The target was an NDUFAF4 family protein from Eubacteriales, or possibly one domain of it. The site lay mostly on a helix, with neighbouring loops and a strand, and the binder was a 64-residue, two-helix miniprotein. All structures and effects on binding described here were computed, and nothing was measured.

Target sequence: MRHLVFQVKENEIEPCHYLKCPADGRYEKAEQSDMEIQRFLLWAHKAGLLKVWGSRRFALEPDAAHKVLAPKYPAFLSAVQALSAVTPEVFERDDRLLDNLQIDLKHAVAGPQAYYILLEKQAPIPFERFLRVAKPEQTYYIGGVVLTFRD

Starting binder: GSREKIALAKEAQRVTFMSALRQIKRLRDAGESQEAVDAVKNFAKEIMDEAQELIDENEAKLAQ

Folding the sequences together gives this model.
Amino acid sequence: MRHLVFQVKENEIEPCHYLKCPADGRYEKAEQSDMEIQRFLLWAHKAGLLKVWGSRRFALEPDAAHKVLAPKYPAFLSAVQALSAVTPEVFERDDRLLDNLQIDLKHAVAGPQAYYILLEKQAPIPFERFLRVAKPEQTYYIGGVVLTFRD
Amino acid sequence: GSREKIALAKEAQRVTFMSALRQIKRLRDAGESQEAVDAVKNFAKEIMDEAQELIDENEAKLAQ
């Protein structure tokens, strides 16, 4: 599955430095980069996650992480409870149930994402992880957009 | 505030419209199908309509 990756920096990015489909094959070209950026920013702003200025500049709303992550906590807690209910007998004999429970937990913490953020010198991270780690009063800038390879 | 939301949405409309025009020109110059052109138009329309809703909502708030 292909996902959008937004190049993001703490300083404005010159257009000649926008991330493109590099020859090394790690990414694919995003044919509609400007429109994808606008859709993302509009969605994130309407969702109350980002303050946006112009077409490429944003900062996190103070409660953005809470808004996105708090609704996921019941599913996380449910997955933990299901794991905690595993008996020694099930643990010893039912590999499929154990596998499914691990998958449920993984998805509750970081399910499939439409949007990824590429900060300098790092692998792309899911937008939900960006919300956890971004500096709360930092202005960020979007440069280029590419598609990831399938997970 | 409401004025900021309107300004953001209008900028999204402007960028989206211009990007769609450039992409449509590229597709036509390359001899691509009408279906490919229509997909770009529909994508741009979706974004511009969402932006217009935000504009309309916030203009109504400023009129109160």

The target's helix presented D34, M35, E36, Q38, R39, L41, L42, H45 and K46, flanked by E31, Q32, G54 and S55 in loops and V52 in the strand. The binder's first helix ran from the target's H45 and V52 to its D34, while the second lay along Q32, M35, R39 and K46. Each mutant was made from, and compared with, the best design so far, called the parent.

## Mutant 1

A12→S + E53→K ranked far worse. In the parent, A12 had only grazed the target's Q38, and E53 its K46. The mutant could not be placed reliably on the target, so its contacts were unknown. A lysine near the target's K46 may have been repelled, but the serine could also have contributed.

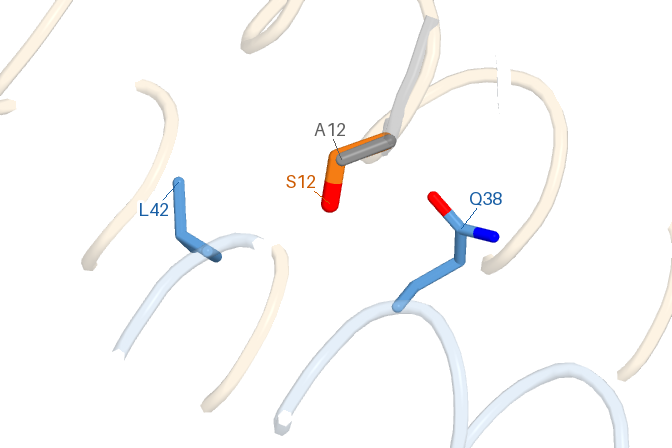
A12→S near target Q38 and L42, overlaid on the parent's pose, with the old side chain gray, the new one orange and target residues blue. Only one of the repeated predictions is pictured each time, with dashes for its possible hydrogen bonds; the text follows the consensus of the predictions, so the two can differ.

## Mutant 2

With V40→I + L54→N, computed binding fell steeply. V40 had been at the fringe of the target's Q32 and M35, and L54 had rested against its K46. No dependable binding arrangement emerged. Asparagine may have been too short and polar to cover the lysine's carbon chain, though the effect of the larger isoleucine was not separated.

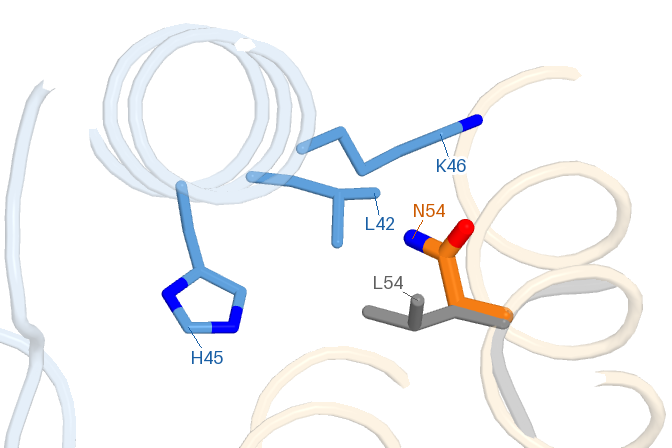
L54→N beside target L42, H45 and K46, overlaid on the parent's pose.

## Mutant 3

E11→T + A51→V was predicted to be severely damaging. E11 had reached the target's loop at G54 and S55, while A51 had brushed its L42. The mutant's placement was uncertain. Threonine might have fallen short of the loop, or valine might have crowded the helix.

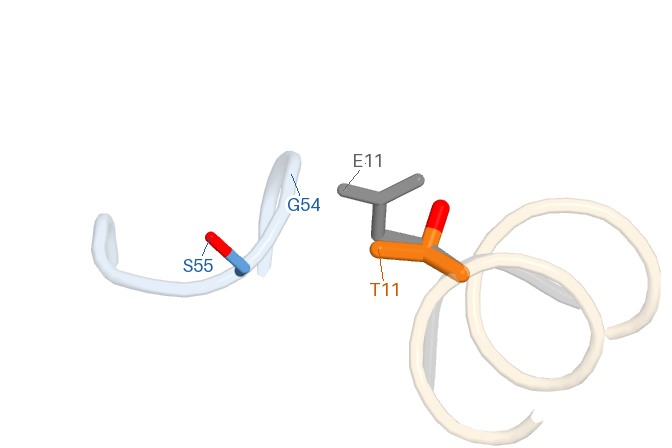
E11→T with target G54 and S55.

## Mutant 4

The pair S19→H + V40→H ranked much worse. Both original side chains had made slight contact around the target's M35, with S19 also near its D34 and V40 near its Q32. Two polar rings may have been hard to fit there, but no trustworthy complex was available to show it.

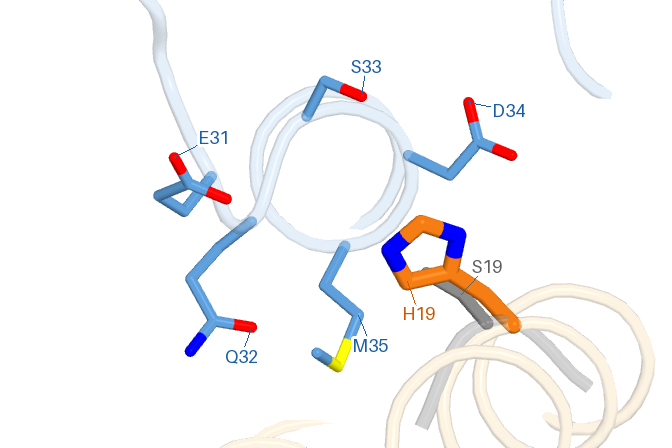
S19→H beside the target stretch from E31 to M35.

## Mutant 5

Computed binding went down sharply for E4→K + A12→R. E4 had held no lasting target contact, whereas A12 had sat close to the target's Q38. The mutant found no convincing position. A long, charged arginine in the space of a methyl group was the more plausible cause, although it was not tested alone.

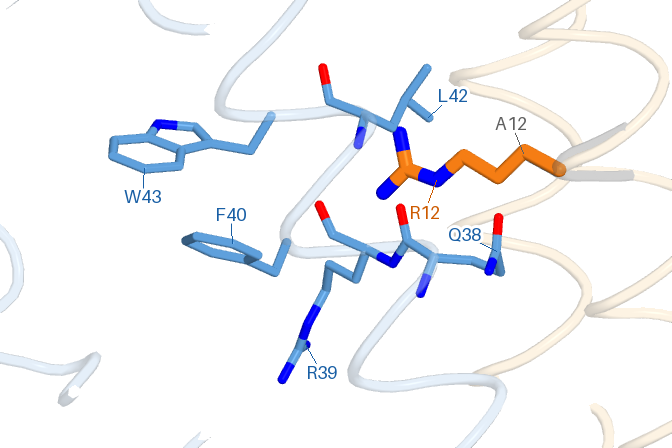
A12→R near target Q38, R39 and L42, overlaid on the parent's pose.

## Mutant 6

L8→M + A63→N ranked better. Methionine lay against the target's H45 and V52, just as leucine had, and binder position 63 stayed clear of the target. A flexible, unbranched side chain may have fitted this patch more comfortably, but the unchanged contacts neither explained the gain nor assigned it to one replacement. Both were carried into the new parent.

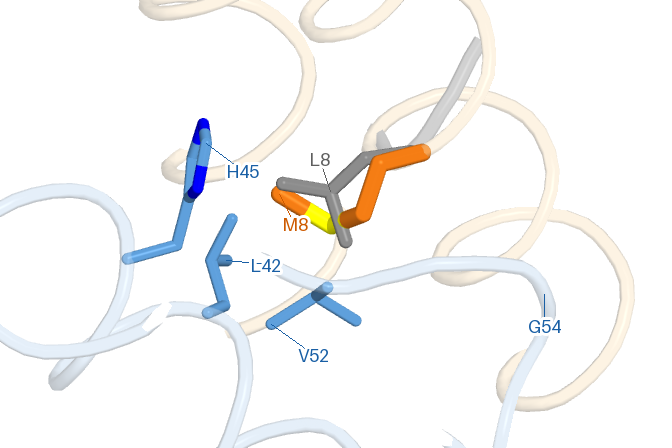
L8→M among target L42, H45, V52 and G54.

## Mutant 7

F43→N was predicted to be tolerated, ranking about level with the parent. The phenyl ring had spread across the target's Q32, M35, E36 and R39. Asparagine instead formed hydrogen bonds to Q32 and R39, which apparently made up for the lost packing on this largely polar surface. The parent kept F43.

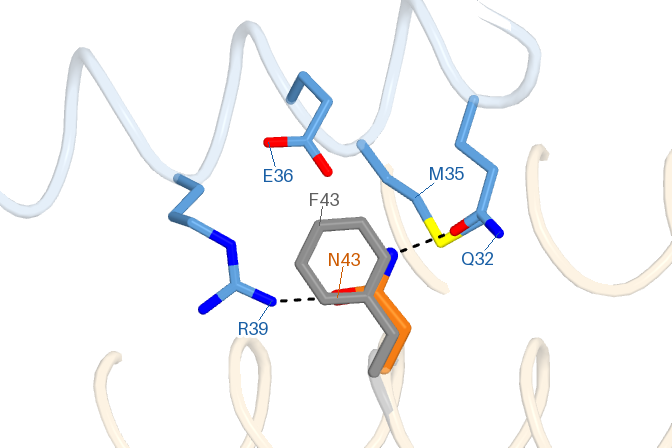
F43→N facing target Q32, M35, E36 and R39.

## Mutant 8

For M8→R + V15→M, the ranking was far worse. M8 had nestled against the target's H45 and V52, and V15 against its Q38. The new contacts could not be determined with confidence. Putting a charge into a fairly hydrophobic patch may have been costly, as may lengthening the side chain over Q38.

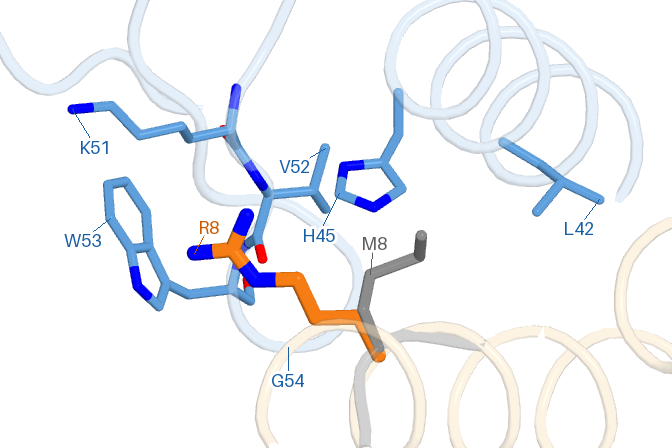
M8→R near target L42, H45 and V52, overlaid on the parent's pose.

## Mutant 9

E11→D + I47→R sent computed binding a long way down. E11 had touched the target's G54 and S55, and I47 had leaned on its M35 and R39. The complex was no longer well defined. Arginine would have traded a hydrophobic contact for a positive charge beside the target's R39, and aspartate would have shortened the reach to the loop. Either could have mattered.

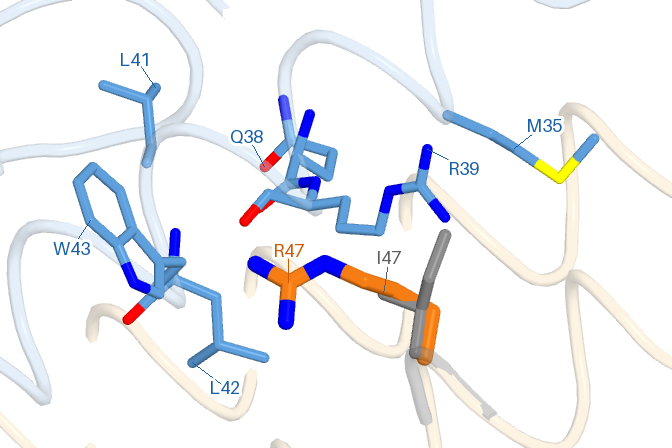
I47→R near target M35, R39 and L42, overlaid on the parent's pose.

## Mutant 10

S19→I + I47→V was predicted to be strongly damaging. Where S19 had skimmed the target's D34 and M35, I19 pressed against its D34 and Q38. V47 only grazed the target's M35, R39 and L42, losing isoleucine's firmer contact with the first two. Elsewhere, binder A44 gained contact with the target's M35, and binder E11 lost contact with its S55. Added bulk on one helix and less on the other may have shifted the binder's seating.

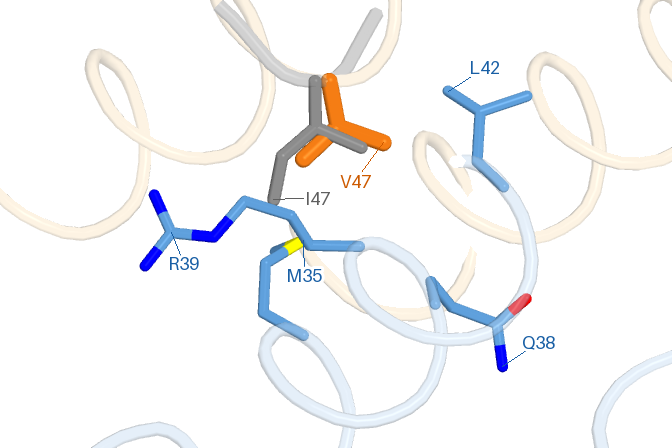
I47→V with target M35, Q38, R39 and L42.

## Mutant 11

Computed binding went up with A36→K + L54→F. In this parent, L54 had made only glancing contact with the target's L42, H45 and K46, whereas F54 settled against H45 and K46. Binder position 36 had no persistent target contact before or after. The broad ring probably covered the histidine and the lysine's carbon chain better, though the lysine replacement could have helped indirectly. Despite the loss of a salt bridge between binder E53 and target K46, this mutant became the parent, with both replacements.

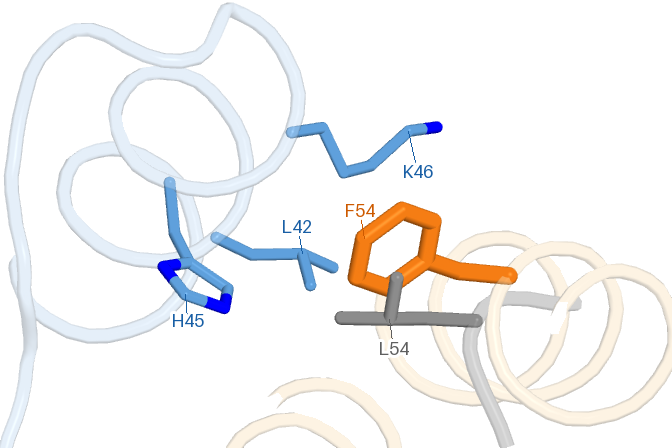
L54→F against target L42, H45 and K46.

## Mutant 12

E50→I + A51→F ranked far below the parent. Both original residues had contacted the target's L42, and E50 had also formed a salt bridge with its K46. No reliable complex was obtained. Isoleucine could not have kept that charge pair, and phenylalanine may have been too large for the space beside L42.

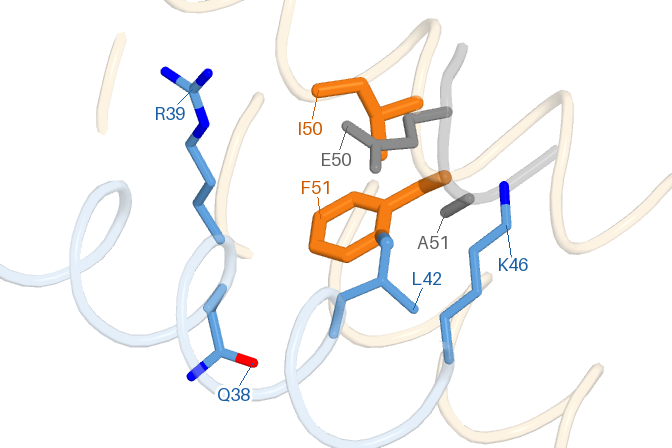
E50→I + A51→F near target Q38, R39, L42 and K46.

## Mutant 13

The single replacement M8→F was predicted to be damaging. By this stage M8 contacted the target's L41, L42, H45 and V52, and phenylalanine met the same residues, so the contacts did not explain the decline. A rigid ring may have adapted to this patch less well than methionine.

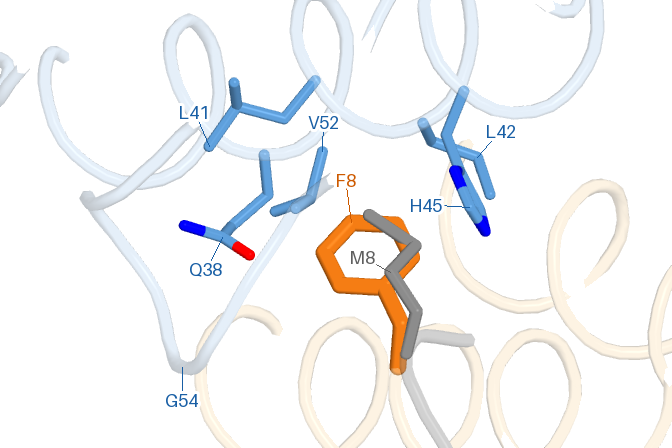
M8→F among target L41, L42, H45 and V52.

## Mutant 14

F43→K lowered computed binding. In place of the ring's packing against the target's Q32, M35, E36 and R39, lysine made a hydrogen bond to Q32 and a salt bridge with E36. It also brought a positive charge close to the target's R39. Since neutral asparagine had been tolerated here, that repulsion was a likelier cause than loss of the ring alone.

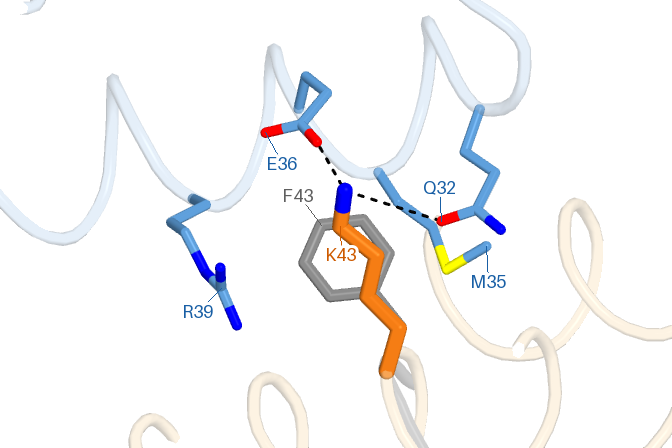
F43→K facing target Q32, M35, E36 and R39.

## Mutant 15

A51→V + F54→I ranked worse. V51 kept alanine's contact with the target's L42, but I54 only brushed its L42 and H45, where F54 had rested on H45 and K46. Binder M8 also lost contact with the target's L41 and L42, while binder Q23 gained one with its Q32. This end of the interface appeared to loosen, whether from the missing ring, the bulkier valine or both.

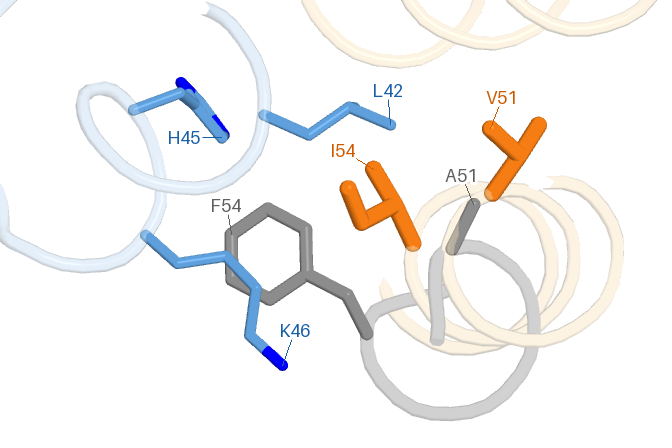
F54→I + A51→V beside target L42, H45 and K46.

## Mutant 16

K5→S was predicted to be advantageous. Lysine had lain against the target's H45, and serine kept that contact while adding a hydrogen bond to it. As this was the only replacement, the gain belonged to position 5, probably because a short hydroxyl side chain suited the histidine better than a long, charged one. S5 was carried into the parent.

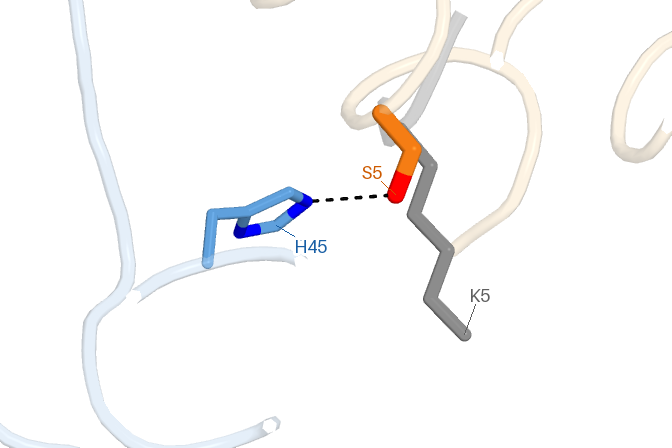
K5→S next to target H45.

## Mutant 17

With S5→F + F54→L, computed binding dropped heavily. F5 still touched the target's H45 but could not form serine's hydrogen bond. L54 gave up the ring's contacts with the target's H45 and K46 and merely skimmed its L42. Binder A51 gained contact with the target's L42, and binder M8 lost its L41 contact. Both replacements removed an interaction with H45, which may explain the size of the drop, but their shares were not separated.

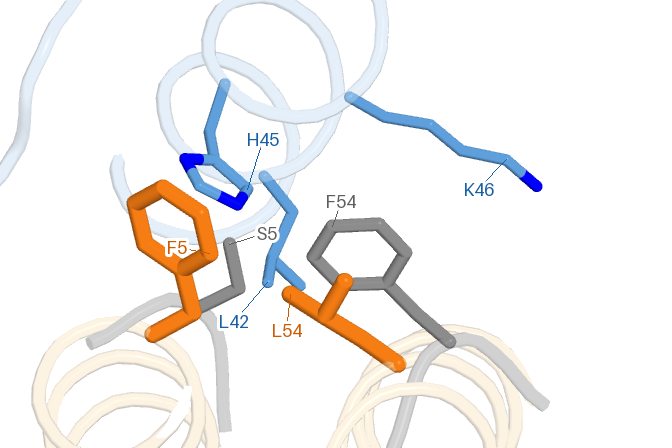
F54→L + S5→F around target L42, H45 and K46.

## The best design

Mutant 16 was the best overall, carrying K5→S + L8→M + A36→K + L54→F + A63→N. It ranked far better than the starting binder, and its interface was predicted with confidence.

Final binder: GSRESIAMAKEAQRVTFMSALRQIKRLRDAGESQEKVDAVKNFAKEIMDEAQEFIDENEAKLNQ

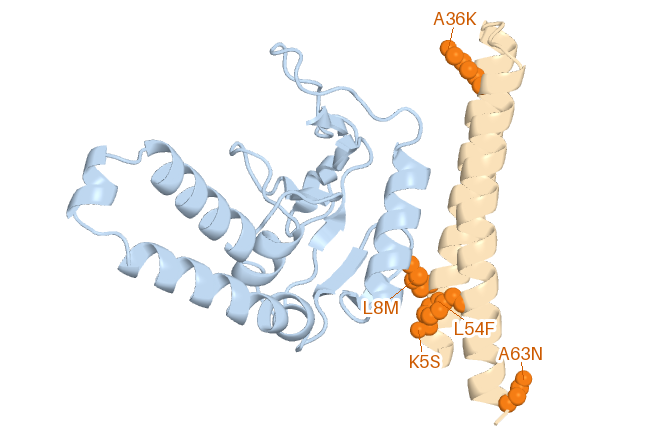
The whole final complex, with the target pale blue, the binder pale orange and side chains differing from the start as orange spheres.

## What the target wanted

The predictions favored surrounding the target's H45 with a small hydrogen-bonding serine at binder position 5, a flexible methionine at 8 that also reached the target's L41, L42 and V52, and an aromatic ring at 54 that also covered its K46. Only the serine's gain was isolated, although methionine also outranked phenylalanine in a direct comparison.

At the other end, the predictions accepted either phenylalanine or neutral, hydrogen-bonding asparagine at binder position 43, and favored keeping I47 against the target's M35 and R39. The remaining contacts paired binder E11 with target G54 and S55, binder V15 with target Q38, and binder E50 with target L42. Binder T16, R22 and Q23 met target M35, D34 (by a salt bridge) and Q32 respectively, but were never varied.

The clearest things to avoid were a positive charge beside the target's R39 and a rigid ring at binder position 8. The predictions also disfavored mutants that shortened binder E11, replaced binder A12, or enlarged binder S19, V40 or A51, though these changes always came with a second replacement and could not be blamed individually.